Shaping a minibinder against a papain-like peptidase domain

An arginine on a helix of the target stood out at this site, because the starting binder met it with a salt bridge, a packed tyrosine and a hydrogen bond between backbones. The target was a peptidase C1A papain C-terminal domain-containing protein from Betaproteobacteria, and the binder was a 94-residue minibinder. Every structure and binding effect described here was predicted by computer, not measured.

Target sequence: MIEVEVNHSERLGPPRNQGRRPTCLVFTTSDLNAFANATAHLSVEFLCHHAAKAEESWEPGDGFTVDQVFMAVASPGQPEEHIYPYRPDSQDAPLQAPPIGLMPLYRSPSNKRALALSEVTALVRQGRAVGVVMAVTKSLFYPRDGIVEFDPYVIPDQFHAMVAVGVGTHRTTNETHIYLRNSWGAEWGNQGHAWVPERHLRLHMQEGFAV

Starting binder: GRYRILRAEALELPQYPDQVEVIVEVENLDDDDPESVALDLIVFAFKDGEEKVIAKKTRYASLDDKRGRLEKGVYLGDDADAESFSVRVKARPR

Modelled complex:
Amino acid sequence: MIEVEVNHSERLGPPRNQGRRPTCLVFTTSDLNAFANATAHLSVEFLCHHAAKAEESWEPGDGFTVDQVFMAVASPGQPEEHIYPYRPDSQDAPLQAPPIGLMPLYRSPSNKRALALSEVTALVRQGRAVGVVMAVTKSLFYPRDGIVEFDPYVIPDQFHAMVAVGVGTHRTTNETHIYLRNSWGAEWGNQGHAWVPERHLRLHMQEGFAV
Amino acid sequence: GRYRILRAEALELPQYPDQVEVIVEVENLDDDDPESVALDLIVFAFKDGEEKVIAKKTRYASLDDKRGRLEKGVYLGDDADAESFSVRVKARPR
């Protein structure tokens, strides 16, 4: 059982589901933007369109880089989700151009990447949501009682982005845990969220990022 | 940019005896303002006068006011009984 120090998950809408598309970074960054602007869910499909345009070689079915998504969320930003809804089953379909002149557009013009775990934790304690990219372990797929179990063994070449929204301490072990918000639907973990032990993130986090 | 390594350590953590924490602090010596720096890491374990490479990794650190910090855990596995650990670091533009 985790003793909660901070938890910002209620400042975000319900957890979403990326479906079969390789869009975890877009969902993560969309949540950072919504958190920073205190909005309802923002359009991931709109952000995908502009992130794809930021890279000339992008093809349907490709994932996105942090730099692509950062460029798009800074300019032009995102409208609300309902205006241009996400299409979870369109993995290899060409992106459709969104309508011109959508308003309002919510932006995060400043950003930072390559954050260390201590910097992520400090920002979360200061009231911010922060993105993390981590190598994937089998334990990530099956949280137990809302906790991702420590697993030193990664699935090769598999990376995933999630939102850090809380900090807590395991009552029995006194281990620091980070509350991560996923984009694999509400059935993953506890309503789309899980506690991840700090030692797991020390091994597997590639970088933190913020808007 | 040209870089100076201010700190490069592989720290044993009493609460996590199955890993070491690599800490690197770096300074950009040039007048440019890049957002991040690449850090090529080689981590060593020492036992009985012998040196063994236990990890080679490239990681990135954000730069703020010319300074950056990297934290990275390295799982020890069978090397947990080593006498000491160290890290060698090379900084380069991303």

That arginine was target R202, and its binder partners were E21, Y16 and G73, respectively. It shared a helical stretch with R199, L203 and H204, after which came M205 and the strand residues Q206 and E207. Two target loops also faced the binder, one carrying F150, P152 and Y153, the other R113 and A114. Each design was made from the best one so far, called the reference, and compared with it. All mutations were in the binder.

The first design carried K72Q, and my read was a predicted gain in affinity. On binder strand 5, the lysine had hydrogen-bonded to the backbone of target L203, whereas glutamine reached the backbones of both R202 and L203. A neutral amide can donate and accept hydrogen bonds, which probably suited this exposed main chain. Binder R59 also gained a hydrogen bond to target Q206, and binder R94 a salt bridge to target E207. This design became the reference.

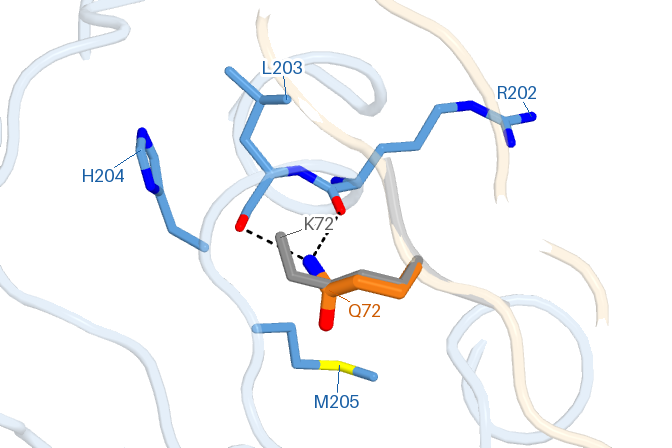
K72Q, with the old side chain in gray, the new one in orange, and target R202, L203, H204 and M205 in blue. In every panel, a dashed line is a polar contact in that particular model; the description keeps to bonds found in a majority of the models.

In the design with Q19E and E35K, predicted recognition of the target was better. Q19, on strand 2, had rested against target L203. Glutamate instead lay against target R199 and formed a salt bridge with it. Binder loop position 35 went from grazing target N111 to having no lasting contact. The new charge pair seemed the likelier cause, although the mutations were not tested apart. Both were carried forward.

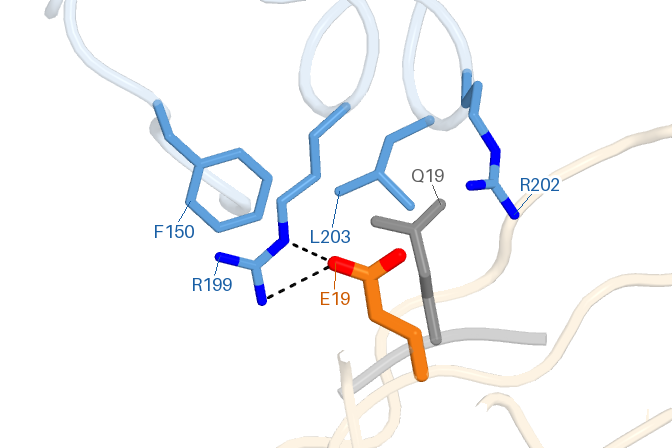
Q19E beside target F150, R199, R202 and L203.

The design with S62M and G73L was one to drop, as it was predicted to bind worse. S62, on strand 4, had sat against target A114 with a hydrogen bond between their backbones, and methionine only brushed that region. On strand 5, leucine made side-chain contact with target R202 and L203 but gave up the glycine's backbone bond to R202. The added packing apparently did not repay the lost main-chain pairing.

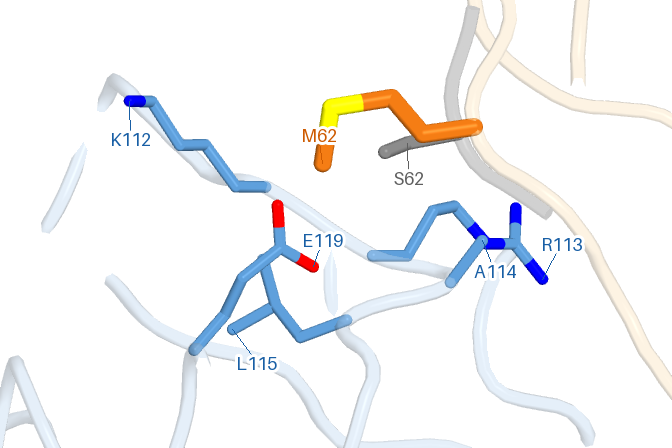
S62M beside target K112, R113, A114, L115 and E119.

For R59E, the computed affinity showed a steep decline from the reference. From strand 4, the arginine had hydrogen-bonded to the backbones of target L203 and M205 and leaned on Q206. Glutamate kept only a faint touch on Q206. Backbone carbonyls near the end of a helix welcome a positive hydrogen-bond donor, so a shorter, negative side chain was probably a poor match.

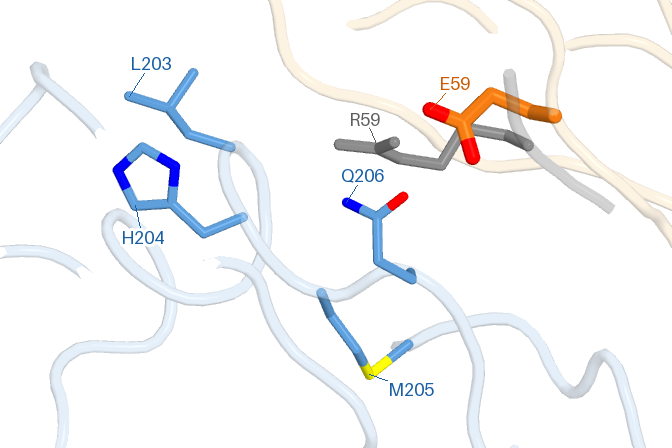
R59E beside target L203, H204, M205 and Q206.

A design with E19A and R94L was built from the reference, and it was modelled as much the weaker binder. Alanine lost the salt bridge and packing with target R199 and scarcely reached L203. In a binder loop, R94 had paired with target E207 despite lying against the like-charged R113, while leucine held on to neither. Each mutation removed a salt bridge, so the loss could not be assigned to one alone.

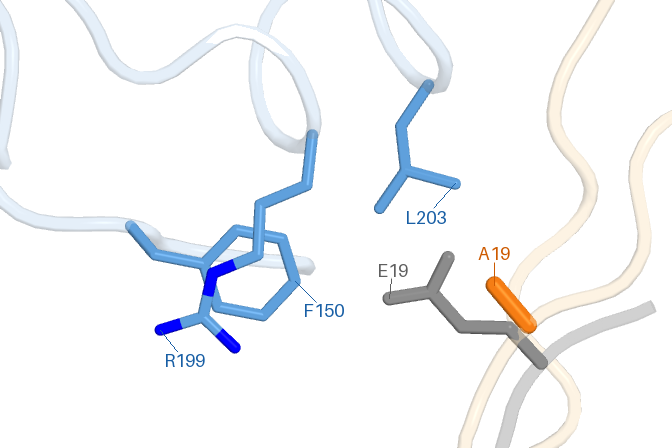
E19A beside target F150, R199 and L203.

Adding Q72E and G73E to the binder was predicted to make binding far weaker. The old residues had held the backbone of target R202 and L203. The new design could not be placed reliably on the target, leaving no new contacts to interpret. Plausibly, glutamate at 72 lacked the donor needed for backbone carbonyls, and adjacent acids suited this spot poorly despite the target's nearby arginines.

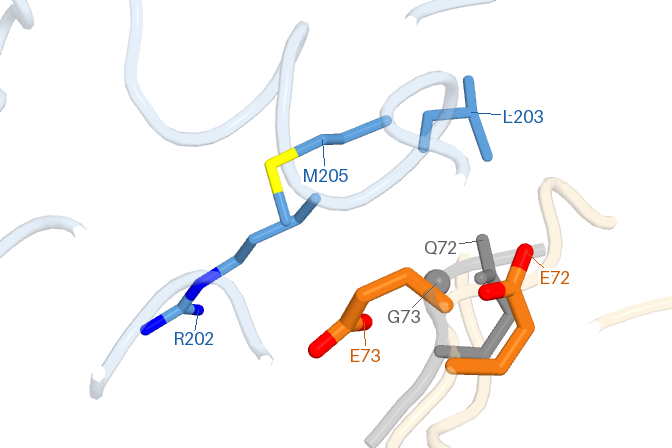
Q72E and G73E beside target R202, L203 and M205.

My read on E19Q with Y75I was a large loss of predicted affinity. Glutamine has nearly the shape of glutamate but no charge, and the salt bridge to target R199 disappeared. On strand 5, Y75 had covered target P152, Y153 and L203, and isoleucine kept P152 and L203 but missed Y153. The missing charge, the missing ring or both could have been responsible.

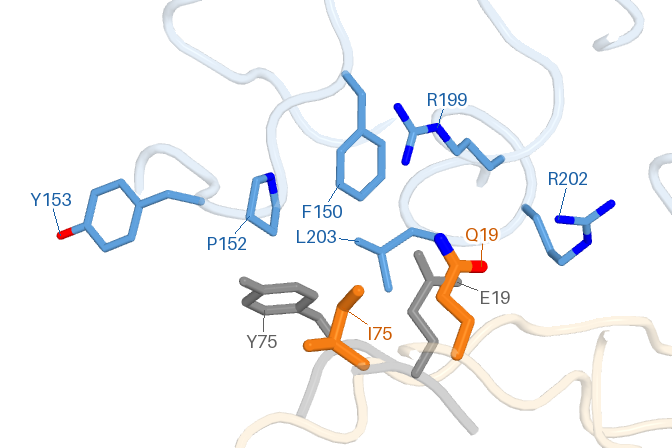
E19Q and Y75I beside target F150, P152, Y153, R199, R202 and L203.

In the R92H design, computed recognition of the target was essentially intact. Neither arginine nor histidine at this strand 6 position made lasting contact with the target, which probably explained the tolerance. The mutation was not retained.

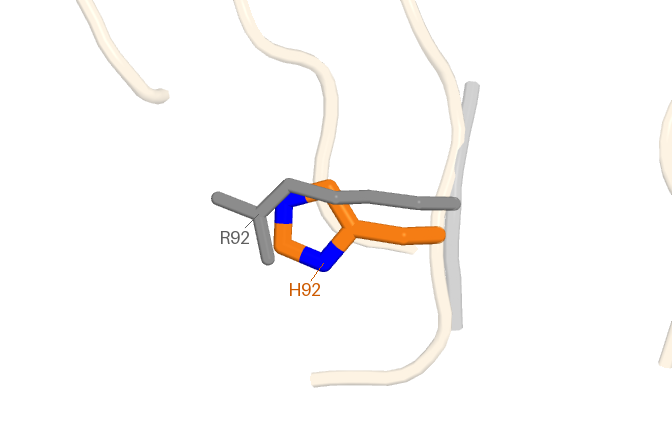
R92H, with no target residue near enough to be drawn.

The design with S62L and G73W brought no real gain or loss in predicted binding. Leucine stayed against target A114 without the backbone hydrogen bond. Tryptophan likewise lost the backbone bond to target R202, but lay against R199 and R202. Elsewhere, binder Y60 gained contact with target E207 and binder E19 stopped packing on target R199, just as with S62M and G73L. Aromatic rings stack well on arginine, so tryptophan may have compensated better than leucine had at 73, though position 62 differed too. The reference stayed the same.

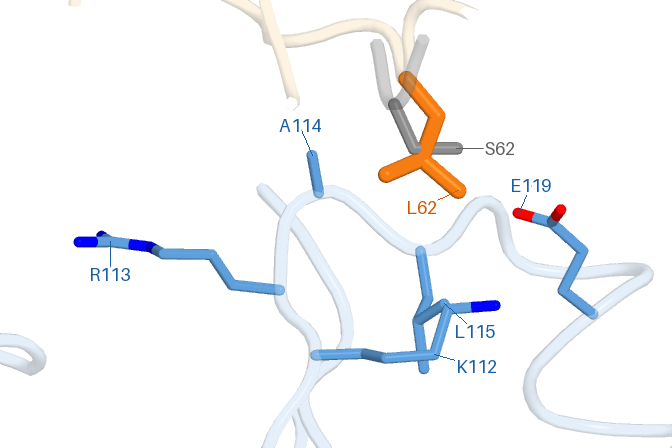
S62L beside target K112, R113, A114, L115 and E119.

For K56V with K57L, the computed affinity was an improvement over the reference. Of these strand 4 lysines, only K57 had even grazed the target, at L203, and neither replacement made steady contact. Binder Y60 gained packing on target E207, while binder S62 and Y75 lost theirs on A114 and L203, respectively. These contacts did not explain the gain. The mutations may have steadied the strand or reduced positive charge near an arginine-rich site. Both entered the reference.

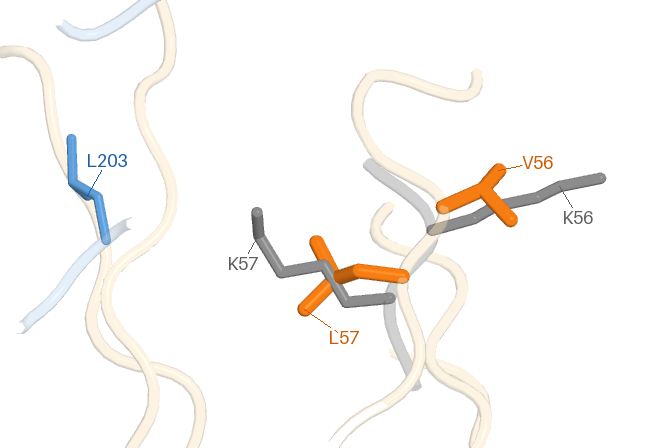
K56V and K57L, shown with target L203.

The Y75K design was built from this new reference and came out as a far weaker predicted binder. Tyrosine had lain on target P152 and Y153, whereas lysine touched P152 and L203. Binder R59 also lost its hold on target L203, M205 and Q206, and gains elsewhere, including a backbone bond from binder S62 to target A114, did not compensate. The ring may therefore have helped to seat the whole binder.

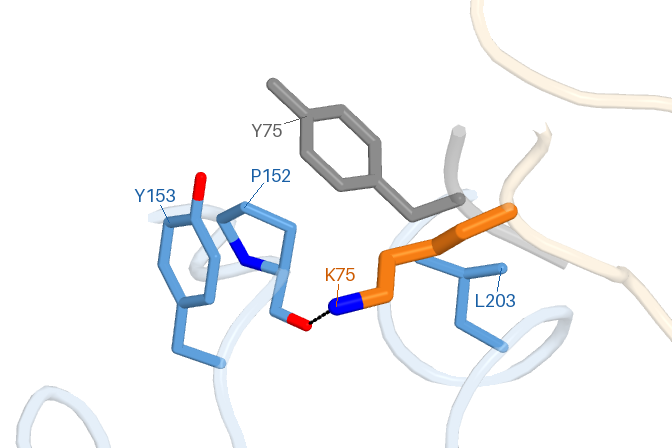
Y75K beside target P152, Y153 and L203.

Adding A61T was predicted to leave binding about the same. Alanine and threonine at this strand 4 position both just skimmed target A114, and the added hydroxyl found no partner on the target. The reference kept its alanine.

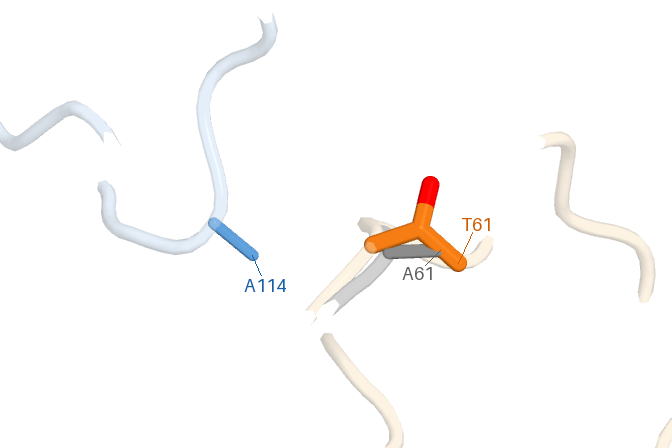
A61T beside target A114.

My read on Y60R with E71S was a large fall in predicted affinity. Y60, on strand 4, had rested on target Q206 and E207. Arginine instead put a positive charge close to target R113, and binder R94 lost its salt bridge to target E207. Position 71, on strand 5, had no steady contact before or after. Lost packing and charge repulsion at 60 were thus the likelier causes, although Y60R was not tested alone.

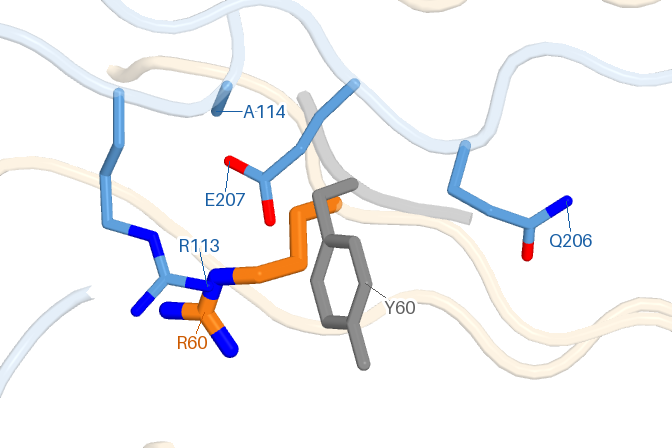
Y60R beside target R113, A114, Q206 and E207.

In the design with T58Q and Y75V, modelled recognition was much poorer. Position 58, on strand 4, lost only a marginal contact with target Q206. Valine at 75 reached target L203 but neither P152 nor Y153, and binder R59 again lost its backbone hydrogen bonds. All three replacements for binder Y75 had now lost target Y153 in designs that fared far worse, suggesting that an aliphatic chain could not stand in for the ring.

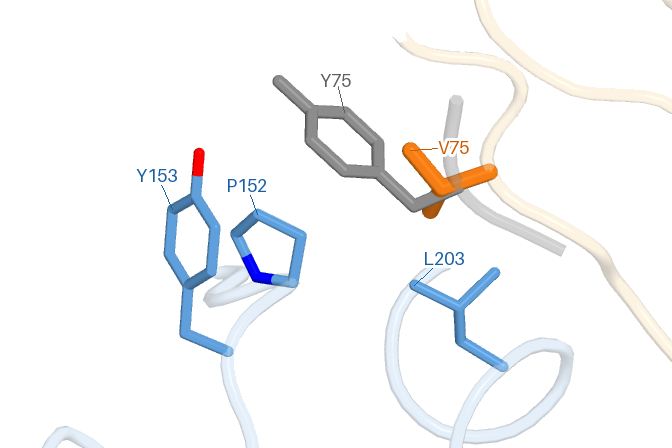
Y75V beside target P152, Y153 and L203.

The design with E19K and A61I was one to drop, with far worse predicted binding. In the reference, E19 had formed salt bridges with both target R199 and R202, while A61 had hardly met target A114. No dependable bound arrangement emerged for the new design. Repulsion between lysine and the two arginines was a reasonable inference, though the bulkier isoleucine could have contributed.

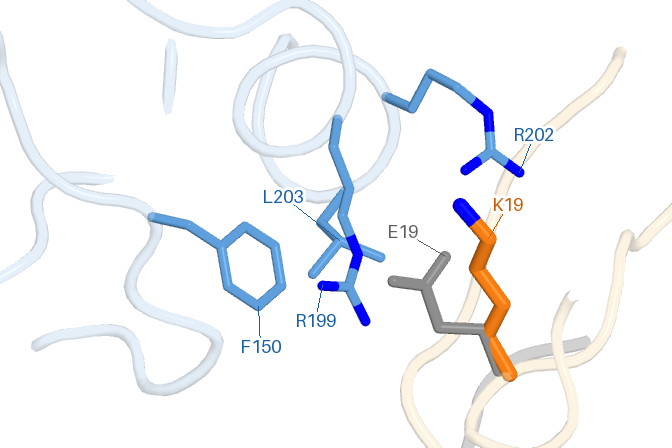
E19K, laid onto the reference pose, beside target F150, R199, R202 and L203.

The best design overall was therefore the one that added K56V and K57L to K72Q, Q19E and E35K. It was predicted to bind far better than the start, and its interface was modelled with confidence.

Final binder: GRYRILRAEALELPQYPDEVEVIVEVENLDDDDPKSVALDLIVFAFKDGEEKVIAVLTRYASLDDKRGRLEQGVYLGDDADAESFSVRVKARPR

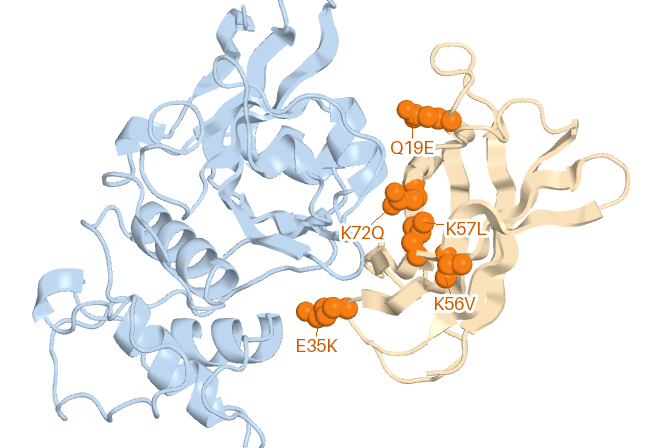
The whole final complex, with the target in pale blue, the binder in pale orange and side chains that differ from the start as orange spheres.

Taken together, the predictions favored acidic residues facing the target's helical arginines, with binder E19 pairing with R199 and R202, and binder D18 and Y16 adding a salt bridge and packing at R199. They favored hydrogen-bond donors, binder R59 and Q72, for the target backbone at R202, L203 and M205, along with main-chain pairing from binder G73. Tryptophan at 73 was tolerated alongside S62L but brought no advantage. They also favored aromatic rings, with binder Y75 on target P152 and Y153 and binder Y60 on target Q206 and E207, where binder R94 supplied a further salt bridge. Valine and leucine at binder 56 and 57 were preferred as a pair over lysines, without steady contact of their own. The changes to avoid, some seen only in paired mutations, were a neutral or positive residue at binder position 19, acids at 59 or at 72 and 73, a positive charge at 60, loss of the arginine at 94 and loss of the ring at 75.